# Designing a minibinder against a DUF370 protein

A phenylalanine ends a run of hydrophobic residues along one strand of the target, a DUF370 domain-containing protein from Bacillota. The design set against it was a 68-residue minibinder.

Target sequence: MFLHLGNDKLVPLREVIALFDLTETNAALNNDFLQMAKEAGFMIELTDEPVSCVITDKTIYLSPVSCGTLKARAEKRSWGM

Starting binder: DPEARADIIEVRVRDPDTGEETYQEVARFRDGKMSPGIRRALKRRLRRLLEQTDDEESKRALREMLAQ

Here is the predicted structure of the unmutated complex.
Amino acid sequence: MFLHLGNDKLVPLREVIALFDLTETNAALNNDFLQMAKEAGFMIELTDEPVSCVITDKTIYLSPVSCGTLKARAEKRSWGM
Amino acid sequence: DPEARADIIEVRVRDPDTGEETYQEVARFRDGKMSPGIRRALKRRLRRLLEQTDDEESKRALREMLAQ
């Protein structure tokens, strides 16, 4: 089972650890985390304007797909409910 | 539809610069193997969220995640 992160990127769902919302309200908190992840070399930017951060076992992805949408995709069960 | 047990935790945080309150969604999947570098980065972010959270329920949830 894979989670679609946008920009044609798929990751194995079992590797997904956390989803963080990157929208404007926590800019200072997000900037510190993102800087550390970028310097350590385990970040992949899928877009220039990310709205979510997907943390996996080995990689952190910056995704154009909202946290709410990614959560729905991961659960799959929310279809029709 | 696989029976993935993803626990989604919403944590109330306050922006230290503006005072605005928001909610962060943190998903947890039980079967992930986490590299030491990612674990360190995640724990650092969770500790910072804990510093900005006044809600006892959110603090408890964050502390449980940090114990992993």

Every structure and binding outcome here came from computer prediction, and none was measured in a lab. Each variant carried replacements in the parent, the best binder design up to that point.

## The binder's helix and second strand

The first variant combined T22S in the second strand with I38F in the helix. Neither old residue had reliable contacts, because the starting binder could not be placed on the target with confidence. The pair was predicted to make a poorer binder than the parent and was dropped. Its placement was also uncertain, leaving the loss unexplained.

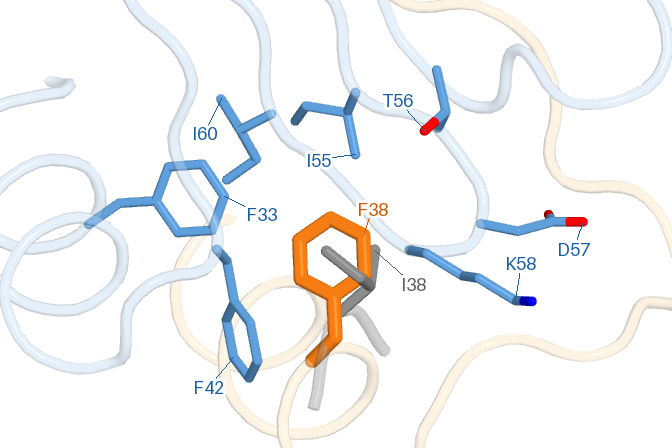
I38F is shown with target F33, F42, I55 and I60, with the old side chain gray, the new one orange and the target's residues blue. The close-ups each come from a single predicted structure, whose polar contacts are dashed; a bond that most other predictions lack is treated as absent in the text.

R44E and R45Y replaced two helix arginines, again with no dependable contacts to start from. In predicted binding, they brought no real change and were not kept. The model did put E44 against target M36, and Y45 against target F20, L29 and F33 with a hydrogen bond to N30, but these contacts yielded no clear advantage.

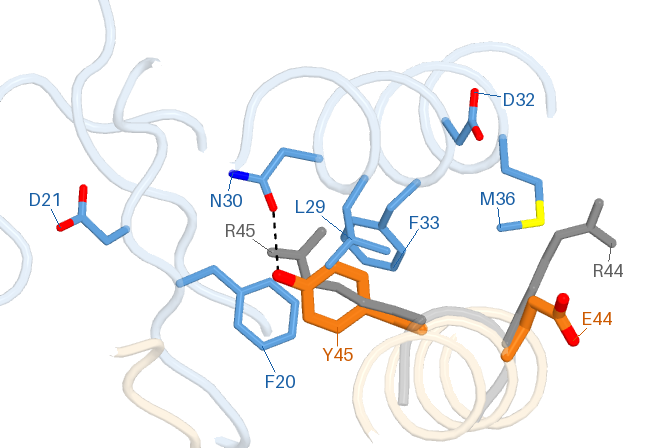
R44E and R45Y are shown with target F20, L29, N30, F33 and M36.

D1T, E20R and T22S altered the N-terminus and second strand of the same unplaced parent. This variant was modelled as about an equally good binder and was set aside. S22 hydrogen-bonded to target N26, while R20 only grazed target T25 and T1 found no lasting partner.

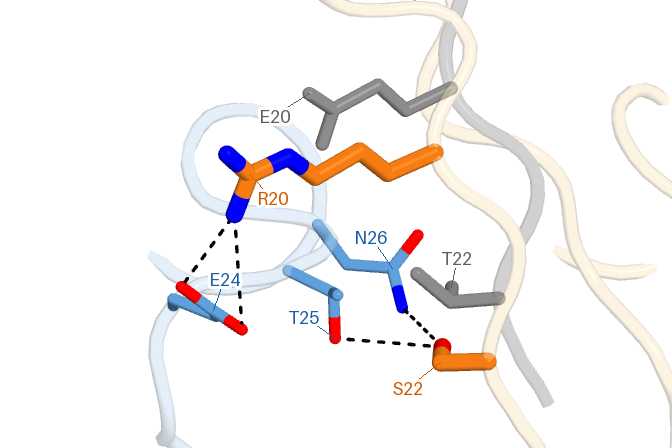
T22S and E20R are shown with target E24, T25 and N26.

V26I and A27V enlarged two second-strand residues whose contacts were likewise unknown. They were predicted to make a better binder, which became the parent. V27 rested on target L19, and I26 brushed target I17, A18 and L19. Both new side chains are hydrophobic and favor strands, so together they may have helped settle this strand beside the target's.

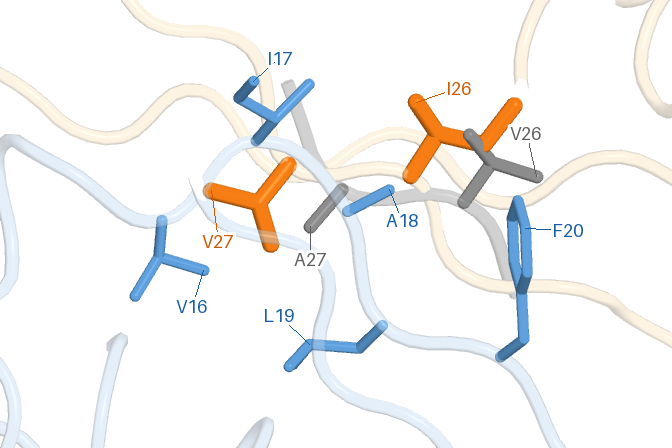
V26I and A27V are shown with target residues V16 through F20.

## The connecting loop and the helix face

E20R and S35V replaced a glutamate that grazed target T25 and a loop serine whose backbone hydrogen-bonded to that of target D57. The predicted result was essentially no change, so the parent stayed. R20 had no stable contact, while V35 kept the backbone bond and met target F42 and K58. The second strand gained contacts too, but binder E10 lost its salt bridge to target K71.

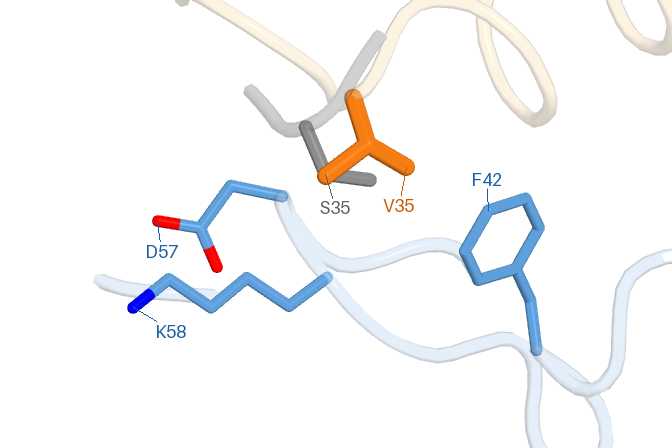
S35V is shown with target F42, D57 and K58.

L42W alone replaced a helix leucine that lay against target F20. Versus the parent, this variant was predicted to be the stronger binder and was carried forward. W42 reached target A18 and I55 as well as F20, suggesting that an aromatic ring filled this hydrophobic patch better than leucine. Binder V27 and F29 also gained backbone hydrogen bonds to target L19 and I17, respectively, although the salt bridge from E10 to target K71 disappeared.

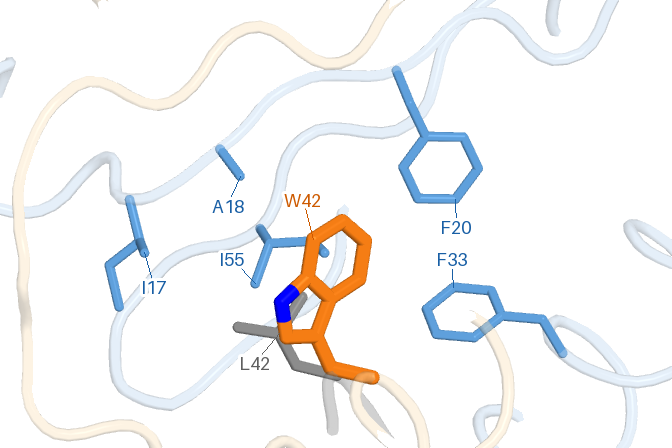
L42W is shown with target A18, F20, F33 and I55.

E10R changed a residue now without a steady partner, and R45Y replaced an arginine that touched target F20, L29 and F33 and hydrogen-bonded to N30. The pair was predicted to improve binding and was kept. Y45 preserved those contacts and added packing against target N30, while R10 stayed unengaged. Binder Q24 gained hydrogen bonds to target N26 and N30, though binder L49 and Q52 each lost a contact and binder E25 came near the like charge of target D21.

Tyrosine plausibly suited an aromatic patch with a polar rim. Its effect was not isolated, however, and it had brought no gain alongside R44E.

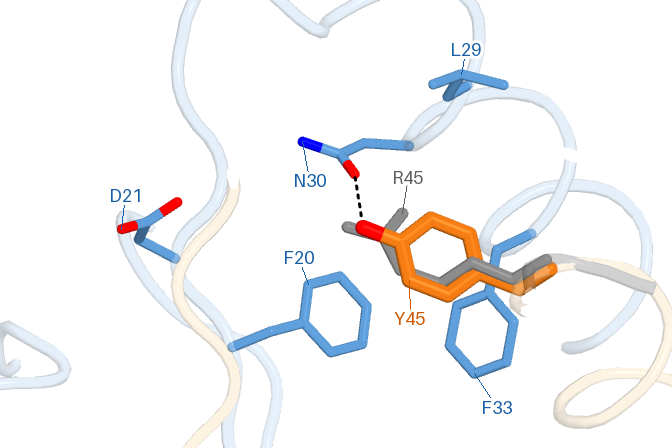
R45Y is shown with target F20, L29, N30 and F33.

D31R replaced a loop aspartate with no regular contact, and A41L a helix alanine beside target F33 and M36. The result was a computed improvement in binding, and both entered the parent. L41 lay against target M36, A37 and F42, while R31 skimmed target V16 and I17. Leucine's longer hydrophobic reach may have helped, but so might the loop change, as binder S35 gained a hydrogen bond to the backbone of target D57.

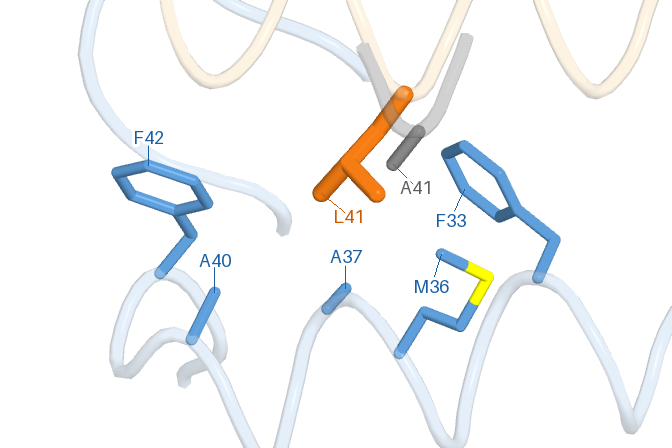
A41L is shown with target F33, M36, A37 and F42.

I8Q replaced an isoleucine resting on target K71, and W42F shrank the ring that touched target A18, F20, F33 and I55. The variant was expected to bind about as well as the parent and was not adopted. Q8 still met target K71, and binder F42 retained target A18 and I55. Reaching those two residues, which leucine had missed, may have been what mattered at position 42.

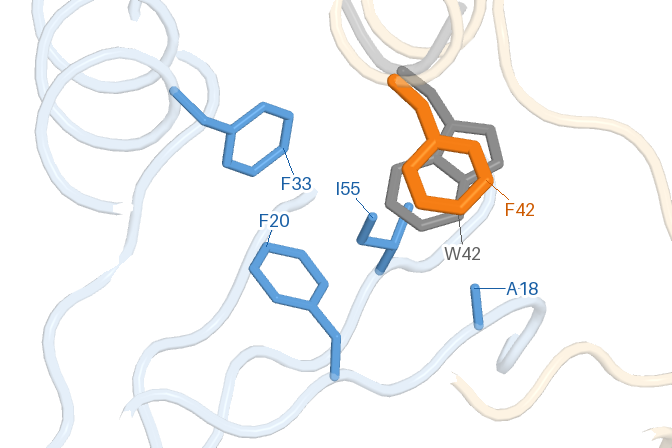
W42F is shown with target A18, F20, F33 and I55.

## The strand edge, nearby loops and helix rim

A4P, F29R and R44K came together. A4 had grazed target L13, A74 and E75, F29 had nestled among target V16, I17, L19 and A74, and R44 had touched target M36 and formed a salt bridge with D32. The trio was predicted to make a poorer binder and was discarded.

P4 lost steady contact, and K44 lost the salt bridge. R29 kept its backbone bond to target I17 and touched target L13 and V16, but gave up packing against I17, L19 and A74. A charge in this hydrophobic patch was a plausible cause, though it was not tested alone.

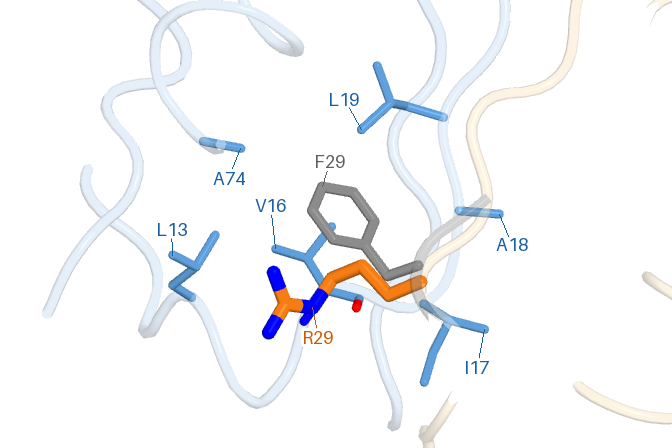
F29R is shown with target L13, V16, I17, L19 and A74.

R28H replaced an arginine that brushed target I17, and R48L one that lay on target L29 and paired with D32. Predicted binding showed little change, and the parent stood. H28 made only glancing contacts, as did L48 with target L29 and M36. The salt bridge from position 48 therefore seemed dispensable.

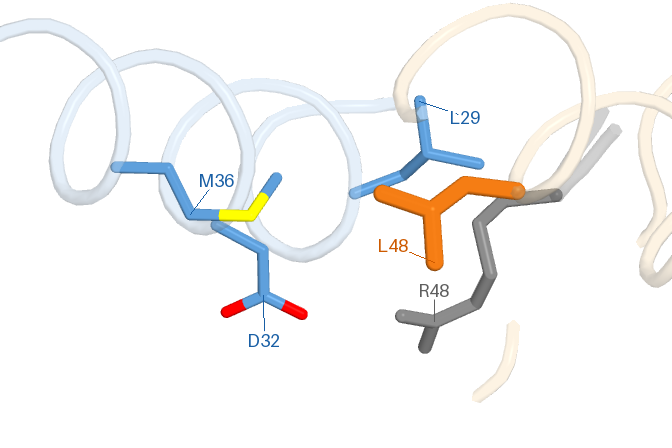
R48L is shown with target L29, D32 and M36.

E25T and K33N changed two loosely engaged residues, E25 near target L19, F20 and D21, and K33 near target I17 and D57. This variant was modelled as the stronger binder and became the parent. Binder T25 formed a backbone hydrogen bond with target D21 and hydrogen bonds with E24, while N33 merely brushed target D57. The likeliest reading was that threonine removed charge repulsion and extended the strand pairing, although K33N may have contributed.

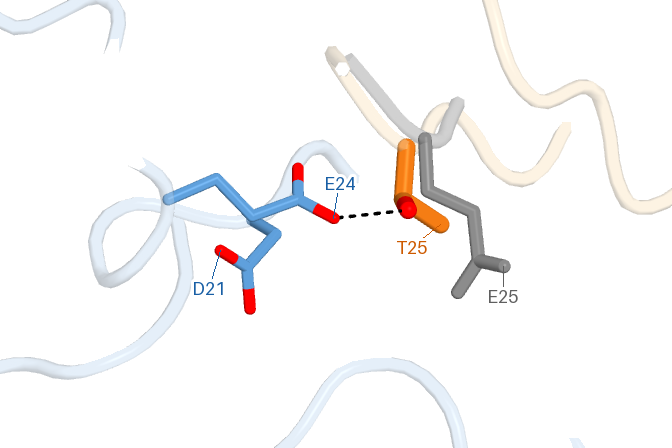
E25T is shown with target D21 and E24.

V27I enlarged a valine lying against target L19 and K71, and R44H replaced the arginine on target D32 and M36. They were predicted to leave binding about unchanged and were not kept. I27 reproduced valine's contacts, including the backbone bond to target L19. H44 retained target M36 without the salt bridge, suggesting that this charge pair was not essential either.

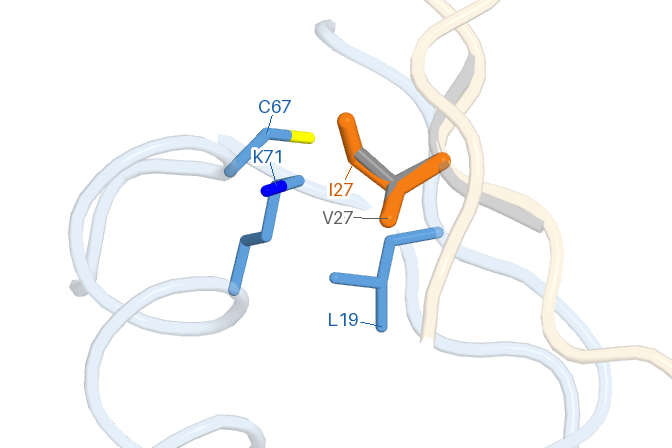
V27I is shown with target L19, C67 and K71.

A6P, V13L and R28S replaced an alanine on target K71, a valine just reaching target N26 and an arginine skimming target I17 and A18. The outcome was a predicted gain in binding, and all three were carried forward. P6 rested on target E75, binder L13 made fuller contact with target N26, and S28 still grazed target I17. Closer packing at the margins may explain the gain, but no single replacement could take the credit.

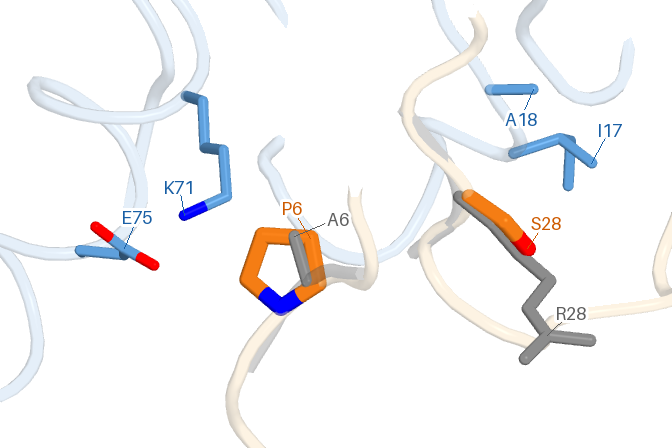
A6P and R28S are shown with target I17, A18, K71 and E75.

I26W replaced an isoleucine lightly touching target L19 and F20, while R44H again replaced the arginine on target D32 and M36. Versus the parent, this was predicted to be the weaker binder, and it was dropped. W26 pressed against target F20, H44 lost the salt bridge, and the connecting loop gained contacts. However, binder Q24 and T25 lost their hydrogen bonds to target D21, and T25 lost one to target E24. Since R44H had been tolerated with V27I, tryptophan's bulk disturbing the strand was the likelier cause.

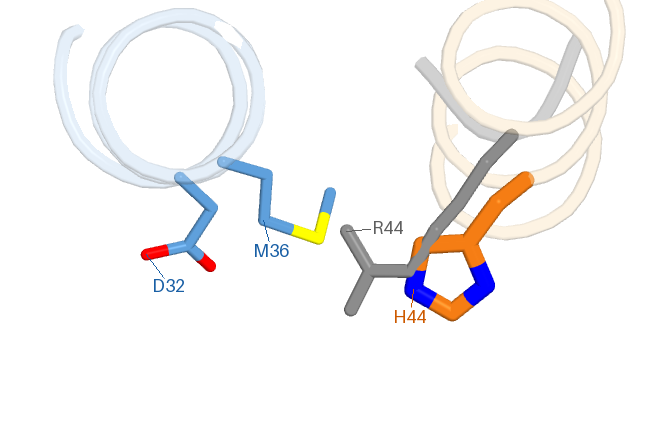
R44H is shown with target D32 and M36.

R5H and R31Y replaced two loop arginines. R5 had grazed target E75, while R31 by now lay on target R14 and hydrogen-bonded to the backbone of target L13 and V16. The pair was predicted to make a poorer binder, so the parent remained. H5 still grazed target E75, but Y31 traded arginine's contacts for packing against target I17. Losing the hydrogen bonds probably mattered, since arginine is well suited to reaching exposed backbone carbonyls.

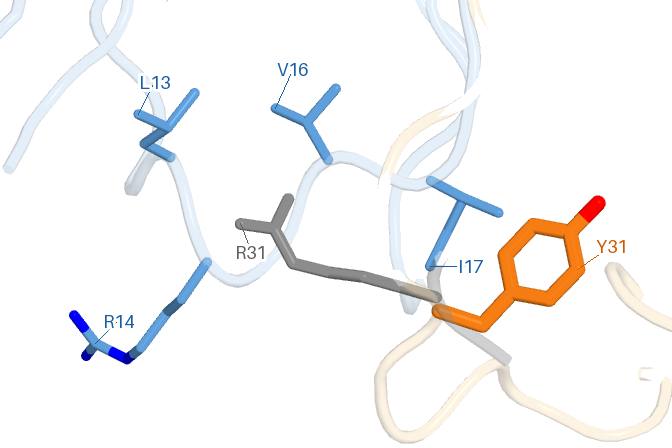
R31Y is shown with target L13, R14, V16 and I17.

V27W replaced the valine on target L19 and K71, and Y45N the tyrosine on target F20, N30 and F33. The result was a large regression in predicted binding, and neither was kept. W27 retained valine's contacts and added target C67, while binder P6 lost target E75. N45 touched only target F33, without the hydrogen bond to N30. Lost aromatic packing, crowding at the strand or both could have been responsible.

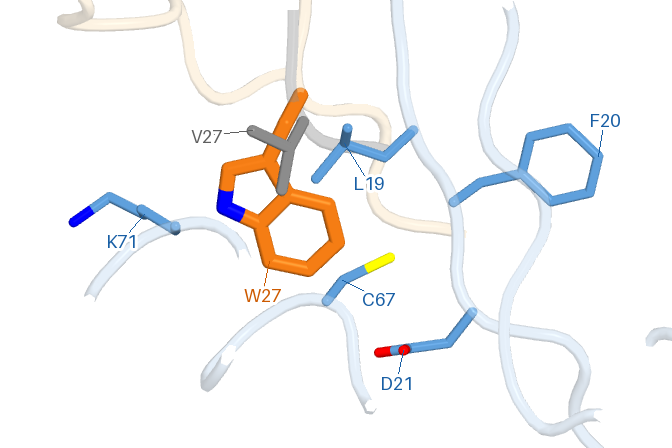
V27W is shown with target L19, C67 and K71.

## The interface as a whole

The best design was the parent formed by A6P, V13L and R28S, which also carried V26I, A27V, L42W, E10R, R45Y, D31R, A41L, E25T and K33N. It was predicted to bind far better than the start, with a confidently modelled interface.

Final binder: DPEARPDIIRVRLRDPDTGEETYQTIVSFRRGNMSPGIRRLWKRYLRRLLEQTDDEESKRALREMLAQ

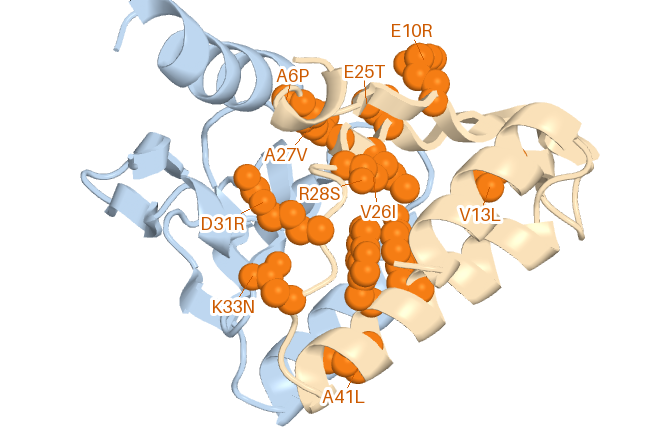
The final complex is shown with the target pale blue, the binder pale orange and the side chains that differ from the start as orange spheres.

The predictions favored a binder that paired with the target's strand and covered the adjoining hydrophobic surface with a helix. Binder positions 25, 27 and 29 made backbone bonds to target D21, L19 and I17. The preferred designs had an uncharged threonine at 25, valine or isoleucine at 27 and phenylalanine at 29, followed by an arginine at 31 that reached the target's backbone.

On the binder's helix, they favored leucine at 41, an aromatic ring at 42 reaching target A18 and I55, and tyrosine at 45 over target F20 and F33, with the original I38 against target F42 and I60. Either salt bridge to target D32 appeared expendable. The binder changes to avoid, all inferred from combined replacements, were tryptophan at 26 or 27, a charge at 29, loss of arginine's hydrogen bonds at 31 and a small polar side chain at 45.